The target is a tetratricopeptide (TPR) repeat protein from Nocardiopsis algeriensis.

Target sequence: MAWTNLGTALQQLRRFDEAIDAHTRAQQTFHQVGDAHREAMAWLGLGLDHANAGAREEAVKALSQAVPLFEVSGDDHTAAAVRDLIAQIQGNPD

Starting minibinder sequence: SRPRRILRIVLRIFEHSLDKGYDSFDDSSLTSLVNIGAKAIDDDIDPEDQATLARILKRAAAR

Computed backbone of the complex, before any changes:
Amino acid sequence: MAWTNLGTALQQLRRFDEAIDAHTRAQQTFHQVGDAHREAMAWLGLGLDHANAGAREEAVKALSQAVPLFEVSGDDHTAAAVRDLIAQIQGNPD
Amino acid sequence: SRPRRILRIVLRIFEHSLDKGYDSFDDSSLTSLVNIGAKAIDDDIDPEDQATLARILKRAAAR
């Protein structure tokens, strides 16, 4: 029921450039302070932003940066999930 | 579909983050999840994934 209304609102929020800018700033900040897990989340956000914008290669580049940061911070579950995500984004045409 | 499979993976990531108490959601991350959900709506999301997305958004709004 509310899902249709949510979908309409979601499409009105397609502000990819602003999301990319925000995640870039977060990634740089967390890198500087040494917070690997939050930096990984920012790289993940960047990857999703590029994927949503149709920039598949840029999405894969960003997601690939997140994987080792999730691993070094001890979040192997998320690292594995991000690897699966990369495979889906790169995936075969069928 | 690829958007539906991508949504499912992203939902697992966000729900895991909430379960572990990682306090890393911000407006930009929610915007990214919202945009992925919007693409998957056009591809007829599995009802279980739809419920998970709604639960994540509700938990994030309550923080």

All structures and outcomes described here are computed predictions, not laboratory measurements.

The first mutant combines R2T in helix 1 with K39E in helix 2. Binder Arg2 hydrogen bonds to the backbone of target Gln88 but lies near the similarly charged target Arg56, while binder Lys39 bonds to the target backbone at Ala51 and Asn52. The R2T/K39E variant shows essentially unchanged predicted binding, and the starting design remains the running best. The binder shifts, with Thr2 only grazing target Gln88 and Glu39 finding no stable partner. Relief of charge repulsion may offset the lost hydrogen bonds.

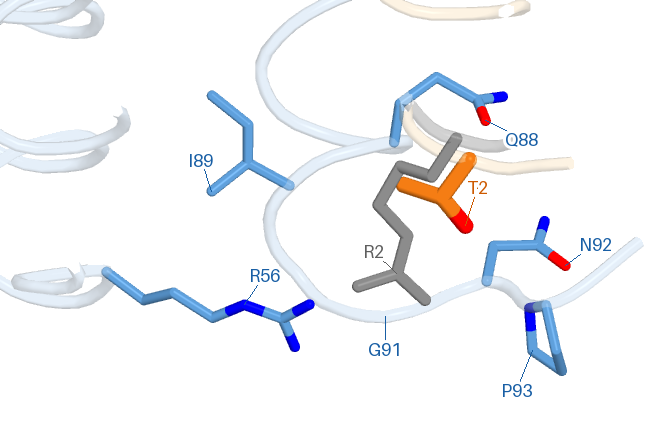
R2T is shown with the old side chain in gray, the new one in orange, and target residues, including Arg56 and Gln88, in blue. In every panel, a dashed line is a polar contact in that particular model; some don't hold up in repeat predictions, and the text doesn't count them.

S32A and N35D both alter helix 2, where Ser32 touches target Leu48 and hydrogen bonds to Asp49 and Asn52, and binder Asn35 lies against target Phe16 and Asn52. Against the running best, predicted binding is about a tie, and neither edit is kept. Ala32 retains the Leu48 contact and its backbone bond to Asn52, while Asp35 forms a salt bridge with target Arg15. That pairing may compensate for the missing serine hydroxyl.

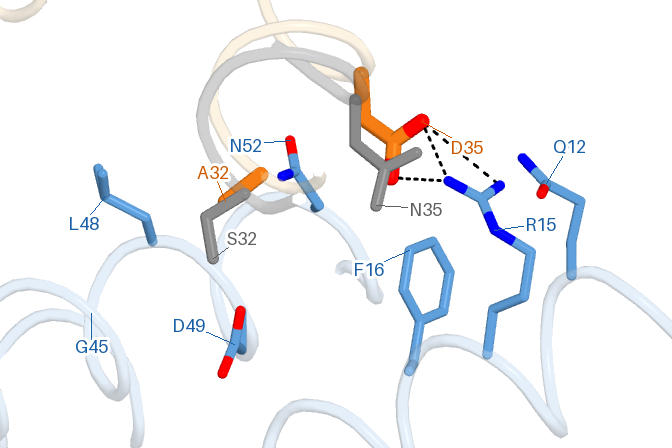
S32A and N35D are shown with target Arg15, Phe16, Leu48, Asp49 and Asn52.

The next mutant carries R12E and I36T. Arg12, in helix 1, only brushes target His77 and Asp84, and Ile36, in helix 2, rests on target Leu48. In this variant, predicted recognition of the target is improved over the running best, so both edits are carried forward. Glu12 hydrogen bonds to target His77, and Thr36 to target Asn52. Both side chains plausibly suit their polar neighbors better, although their contributions cannot be separated.

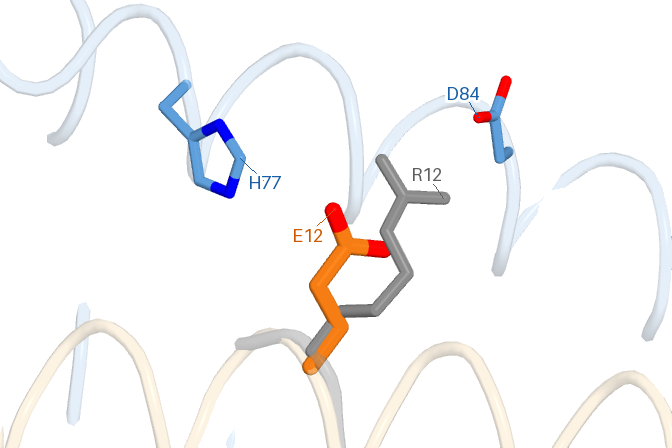
R12E is shown with target His77 and Asp84.

K39A trims the binder lysine that contacts target Asn52 and bonds to its backbone, while D44G changes a binder loop residue with no lasting target contact. The K39A/D44G variant shows better predicted binding and becomes the running best. Neither new residue engages the target consistently, so the contacts do not explain the gain. Alanine's preference for helices or glycine's freedom in a loop might help the binder's own fold.

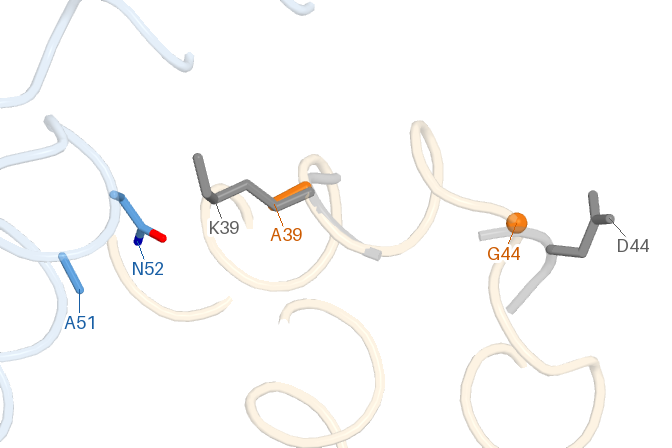
K39A and D44G are shown with target Ala51 and Asn52.

S28V and S29T replace adjacent serines in helix 2, of which Ser28 contacts target His23 and Ser29 scarcely reaches it. Compared with the running best, the predicted advantage goes to the variant, and both edits are retained. Val28 sits against target Ala19 and Ala22, and Thr29 hydrogen bonds to His23. The pair probably works by covering a small nonpolar patch while offering a hydroxyl to the histidine beside it.

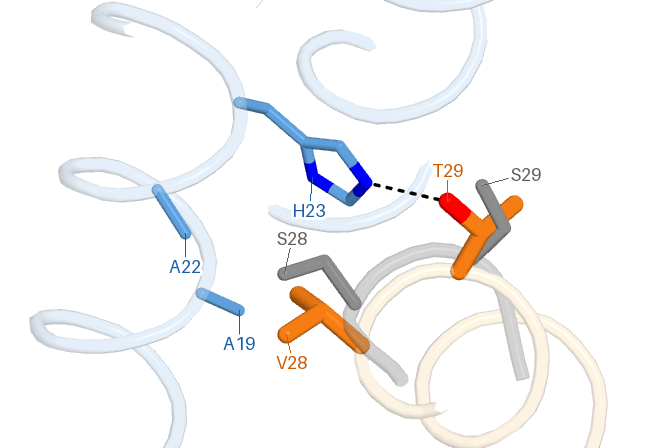
S28V and S29T are shown with target Ala19, Ala22 and His23.

S17N changes a helix 1 serine that has no regular partner, and D23P replaces a loop aspartate that forms a salt bridge with target Arg38. In this variant, modelled recognition is poorer than in the running best, and the edits are dropped. Asn17 reaches target Met41, and Pro23 still touches Arg38 but cannot pair with its charge. Losing that attraction may contribute, though the effect could depend on the accompanying edit.

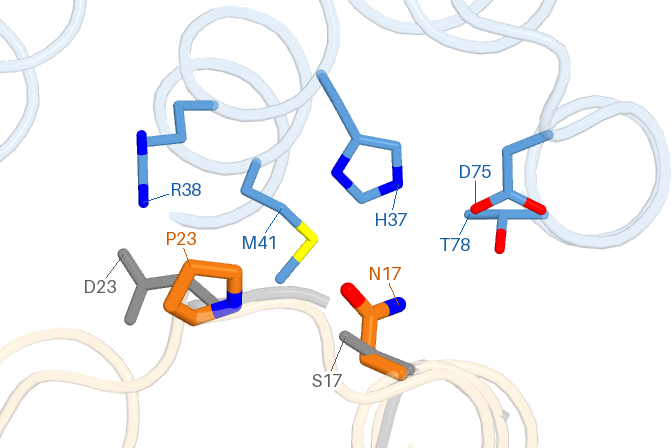
D23P and S17N are shown with target His37, Arg38 and Met41.

I9Q and E12A both fall in helix 1. Ile9 lies against target Ala81, Asp84 and Leu85, and Glu12 bonds to target His77. The I9Q/E12A variant shows poorer predicted binding and is set aside. Gln9 still meets Ala81 and Leu85, even bonding to the Ala81 backbone, but Ala12 loses the histidine and binder Ile13 leaves target Thr78. A polar amide is probably a poor substitute for isoleucine on this largely hydrophobic surface.

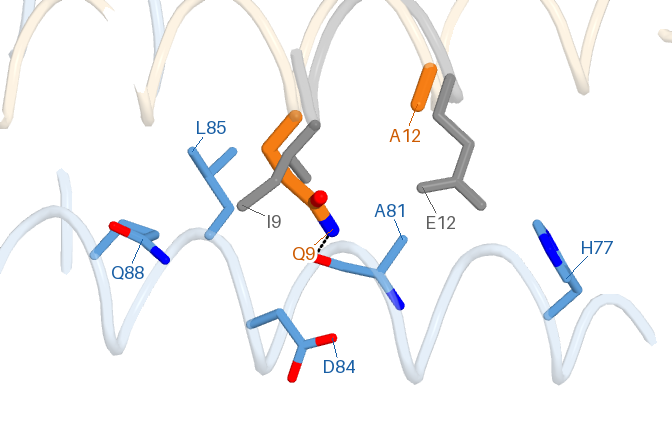
I9Q and E12A are shown with target His77, Ala81, Asp84 and Leu85.

I9Q is next paired with V28Y, altering the same isoleucine together with the helix 2 valine that covers target Ala19 and Ala22. The advantage in computed binding goes to the running best, which stands. Tyr28 keeps both alanine contacts and adds target Glu18, while Gln9 touches target Ala81 and Leu85, and binder Ile13 again leaves target Thr78. The shared I9Q edit is the likeliest cause of both setbacks, although it is not tested alone.

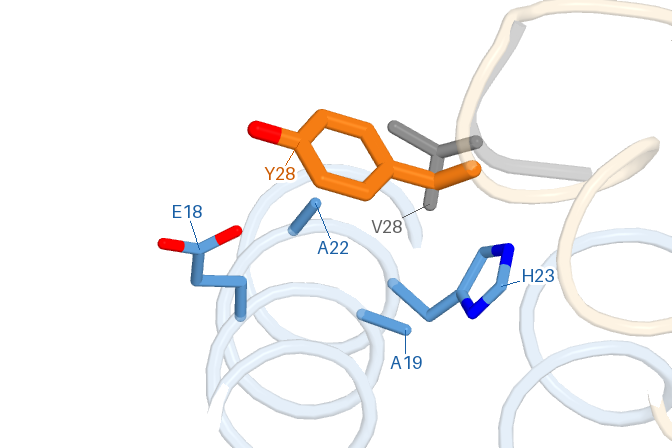
V28Y is shown with target Glu18, Ala19, Ala22 and His23.

S1N and R5L modify the binder's amino terminus. Ser1 makes a backbone hydrogen bond to target Asp94, while Arg5, in helix 1, forms a salt bridge with Asp94 and bonds to target Gln88. In this variant, recognition is predicted to be poorer than in the running best, so neither edit is kept. Asn1 has no persistent contact, and Leu5 merely leans on Gln88. The loss of polar links to the target's carboxyl-terminal end probably accounts for the decline.

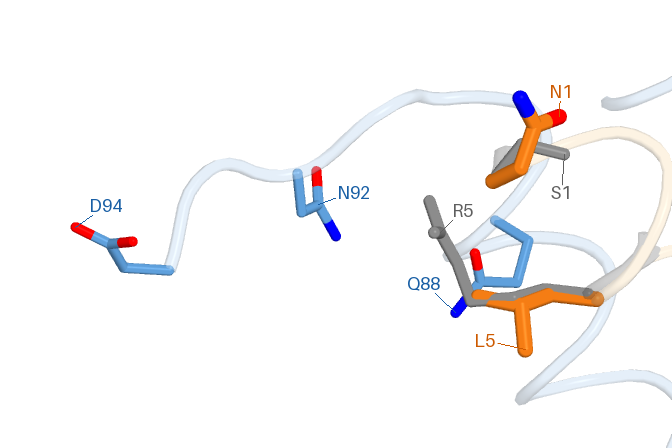
R5L and S1N are shown with target Gln88, Asn92 and Asp94.

T29P and S32I remove the helix 2 hydroxyls that bond to target His23 and Asp49, respectively. The T29P/S32I variant shows much poorer predicted binding and is discarded. The binder moves on the target, leaving Pro29 just skimming target Met41 and Ile32 against target Leu44 and Gly45. Binder Phe14 also loses target Leu48, and binder Asp23 its salt bridge. Proline may distort the helix, and isoleucine may be too bulky for the space that serine occupies.

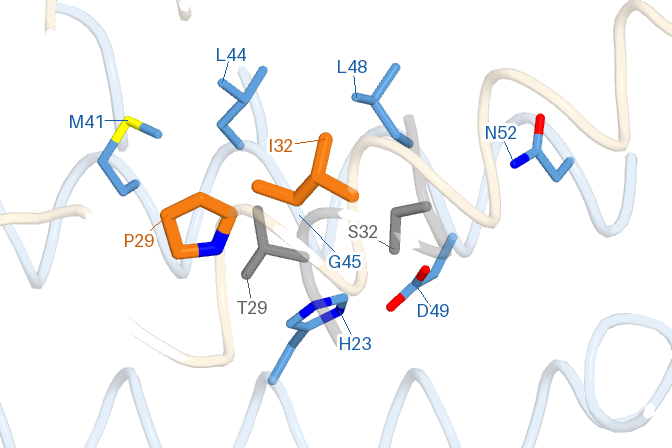
S32I and T29P are shown with target His23, Met41, Leu44, Gly45 and Asp49.

I6F and E12P change helix 1 residues that contact target Leu85 and His77, respectively. Against the running best, modelled binding is roughly tied, and the edits are not adopted. Phe6 spreads across target Leu48, Ala51, Leu85 and Ile89, but Pro12 hardly meets His77 and binder Arg5 loses target Gln88. Broader hydrophobic coverage may be balanced by the lost hydrogen bonds and the strain of a helical proline.

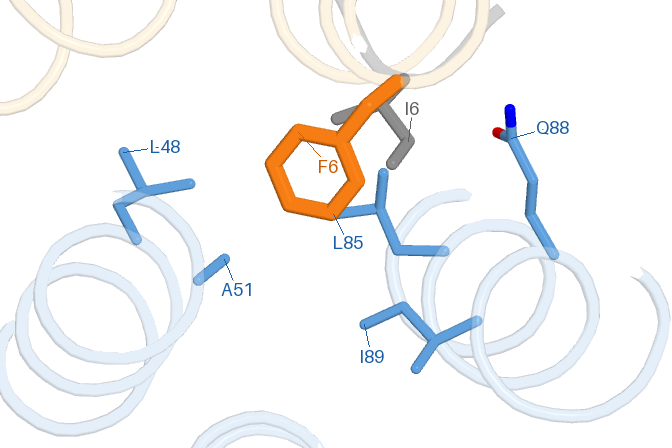
I6F is shown with target Leu48, Ala51, Leu85, Gln88 and Ile89.

R2W and R5K replace arginines early in helix 1. Arg2 at this stage hydrogen bonds with target Gln88, Gly91 and Asp94, and Arg5 engages Gln88 and Asp94. In this variant, predicted recognition is far poorer than in the running best, which is retained. Trp2 rests on target Ile89 and Lys5 on Gln88, without the former polar bonds. Positive charge alone does not preserve the Arg5 interactions here, perhaps because lysine lacks arginine's reach and branched end, though the bulky tryptophan may also be responsible.

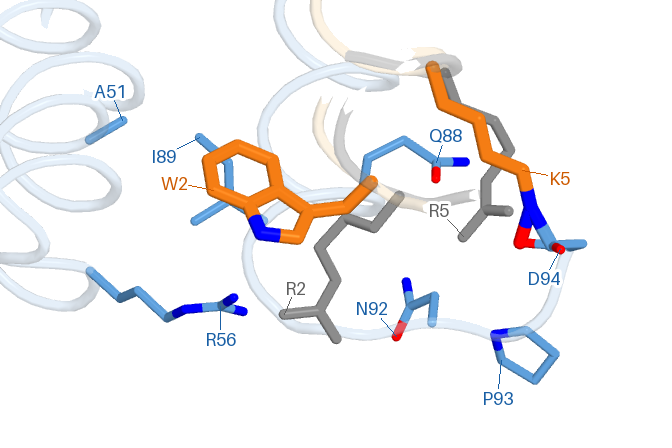
R2W and R5K are shown with target Arg56, Gln88, Ile89 and Asp94.

L7F alters a helix 1 residue with no sustained target contact, and F25P replaces a loop phenylalanine that lies on target Met41. The L7F/F25P variant shows better computed binding and becomes the running best. Neither new residue holds a target contact, but binder Phe14 now reaches target Met41 and Leu44, and binder Ile6 meets target Gln88. The benefit therefore seems indirect, possibly arising from a stiffer loop or better seating of helix 1.

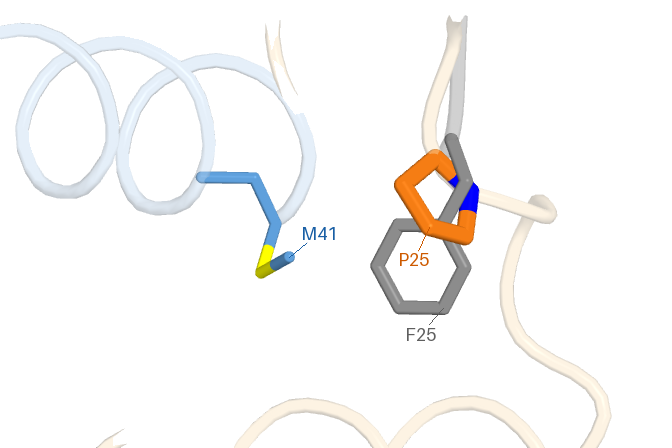
F25P is shown with target Met41.

S17N and S32A now appear together. Binder Ser17 lies at the fringe of target Met41, and binder Ser32 bonds to target Asp49 and Asn52. The comparison with the running best is a near tie in predicted binding, so both serines stay. Asn17 contacts Met41 while binder Phe14 loses it, and Ala32 gives up the Asp49 bond but touches target Leu48. These exchanges may roughly cancel.

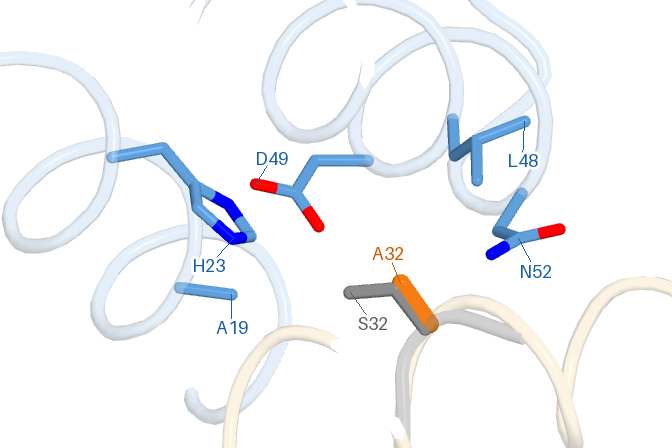
S32A is shown with target Leu48, Asp49 and Asn52.

Another mutant joins D23P to S32A, changing the binder side chains that pair with target Arg38 and Asp49. In this variant, expected recognition is about equal to that of the running best, and it is not carried forward. Pro23 lies against Arg38, and Ala32 against target Leu48. The salt bridge thus appears dispensable in this setting, suggesting that the earlier S17N/D23P decline depends on that combination or on the surrounding sequence.

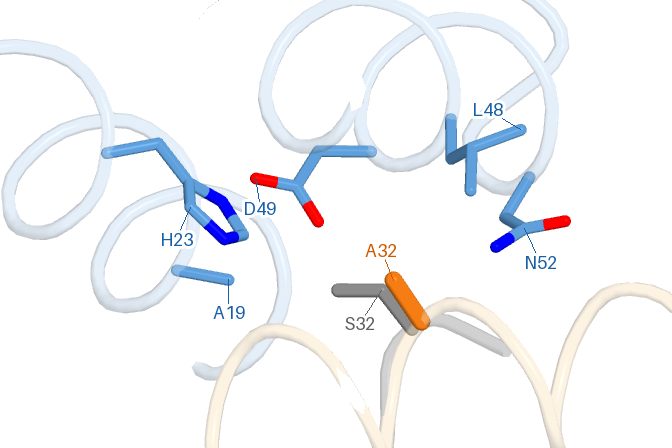
S32A is shown amid target Ala19, His23, Leu48, Asp49 and Asn52.

Y22N shortens the loop residue resting on target His37, and S32F enlarges the helix 2 residue bonded to target Asp49 and Asn52. The Y22N/S32F variant shows much poorer predicted binding and is rejected. Asn22 makes only glancing contact with His37, and Phe32 lies against target Leu48 and Asn52. Binder Thr29 and Thr36 both lose their hydrogen bonds, suggesting that the ring wedges helix 2 away, although the missing tyrosine may matter too.

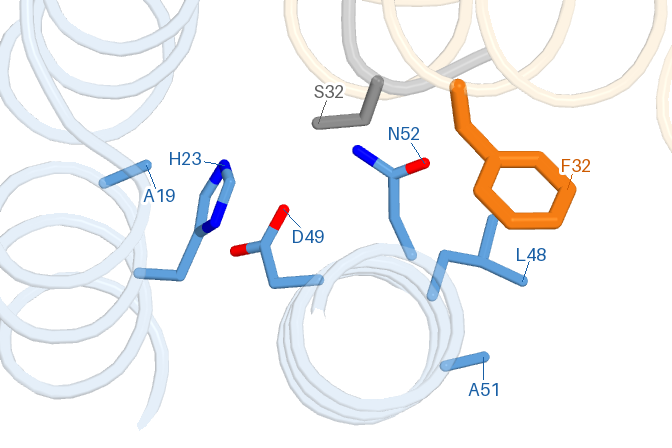
S32F is shown with target His23, Leu48, Asp49 and Asn52.

The overall best design carries L7F, R12E, F25P, S28V, S29T, I36T, K39A and D44G. It is predicted to bind far better than the starting design, and its interface is modelled with confidence.

Final sequence: SRPRRIFRIVLEIFEHSLDKGYDSPDDVTLTSLVNTGAAAIDDGIDPEDQATLARILKRAAAR

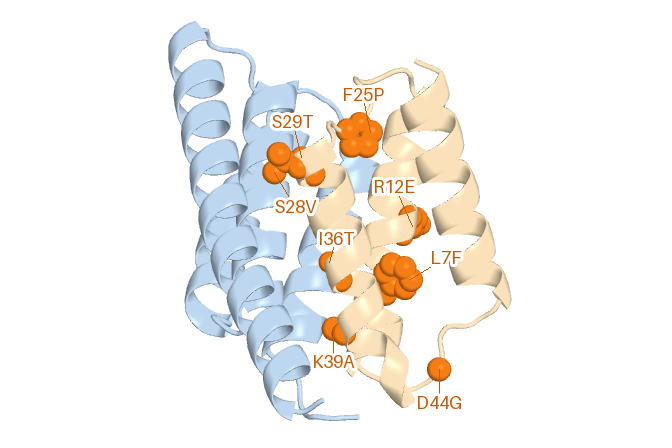
The final complex is shown with the target in pale blue, the binder in pale orange, and side chains that differ from the start as orange spheres.

The predictions favor a hydrophobic face on helix 1, where binder Ile6, Ile9, Val10, Ile13 and Phe14 cover target Met41, Leu44, Leu48, Thr78, Ala81, Leu85 and Ile89. Polar and aromatic side chains surround it, with binder Arg5 bonding to target Gln88, binder His16 to target Asp75, and binder Tyr22 and Asp23 meeting target His37 and Arg38. On helix 2 they favor compact residues: valine at 28 over target Ala19 and Ala22, threonines at 29 and 36 facing target His23 and Asn52, and serine or alanine at 32. Positions without steady target contacts can also help, as the K39A/D44G and L7F/F25P pairs suggest.

The predictions disfavor glutamine at binder position 9, bulky side chains at 32, and replacement of Arg5. Each of these warnings recurs across mutants, but remains an inference because every edit is tested alongside another.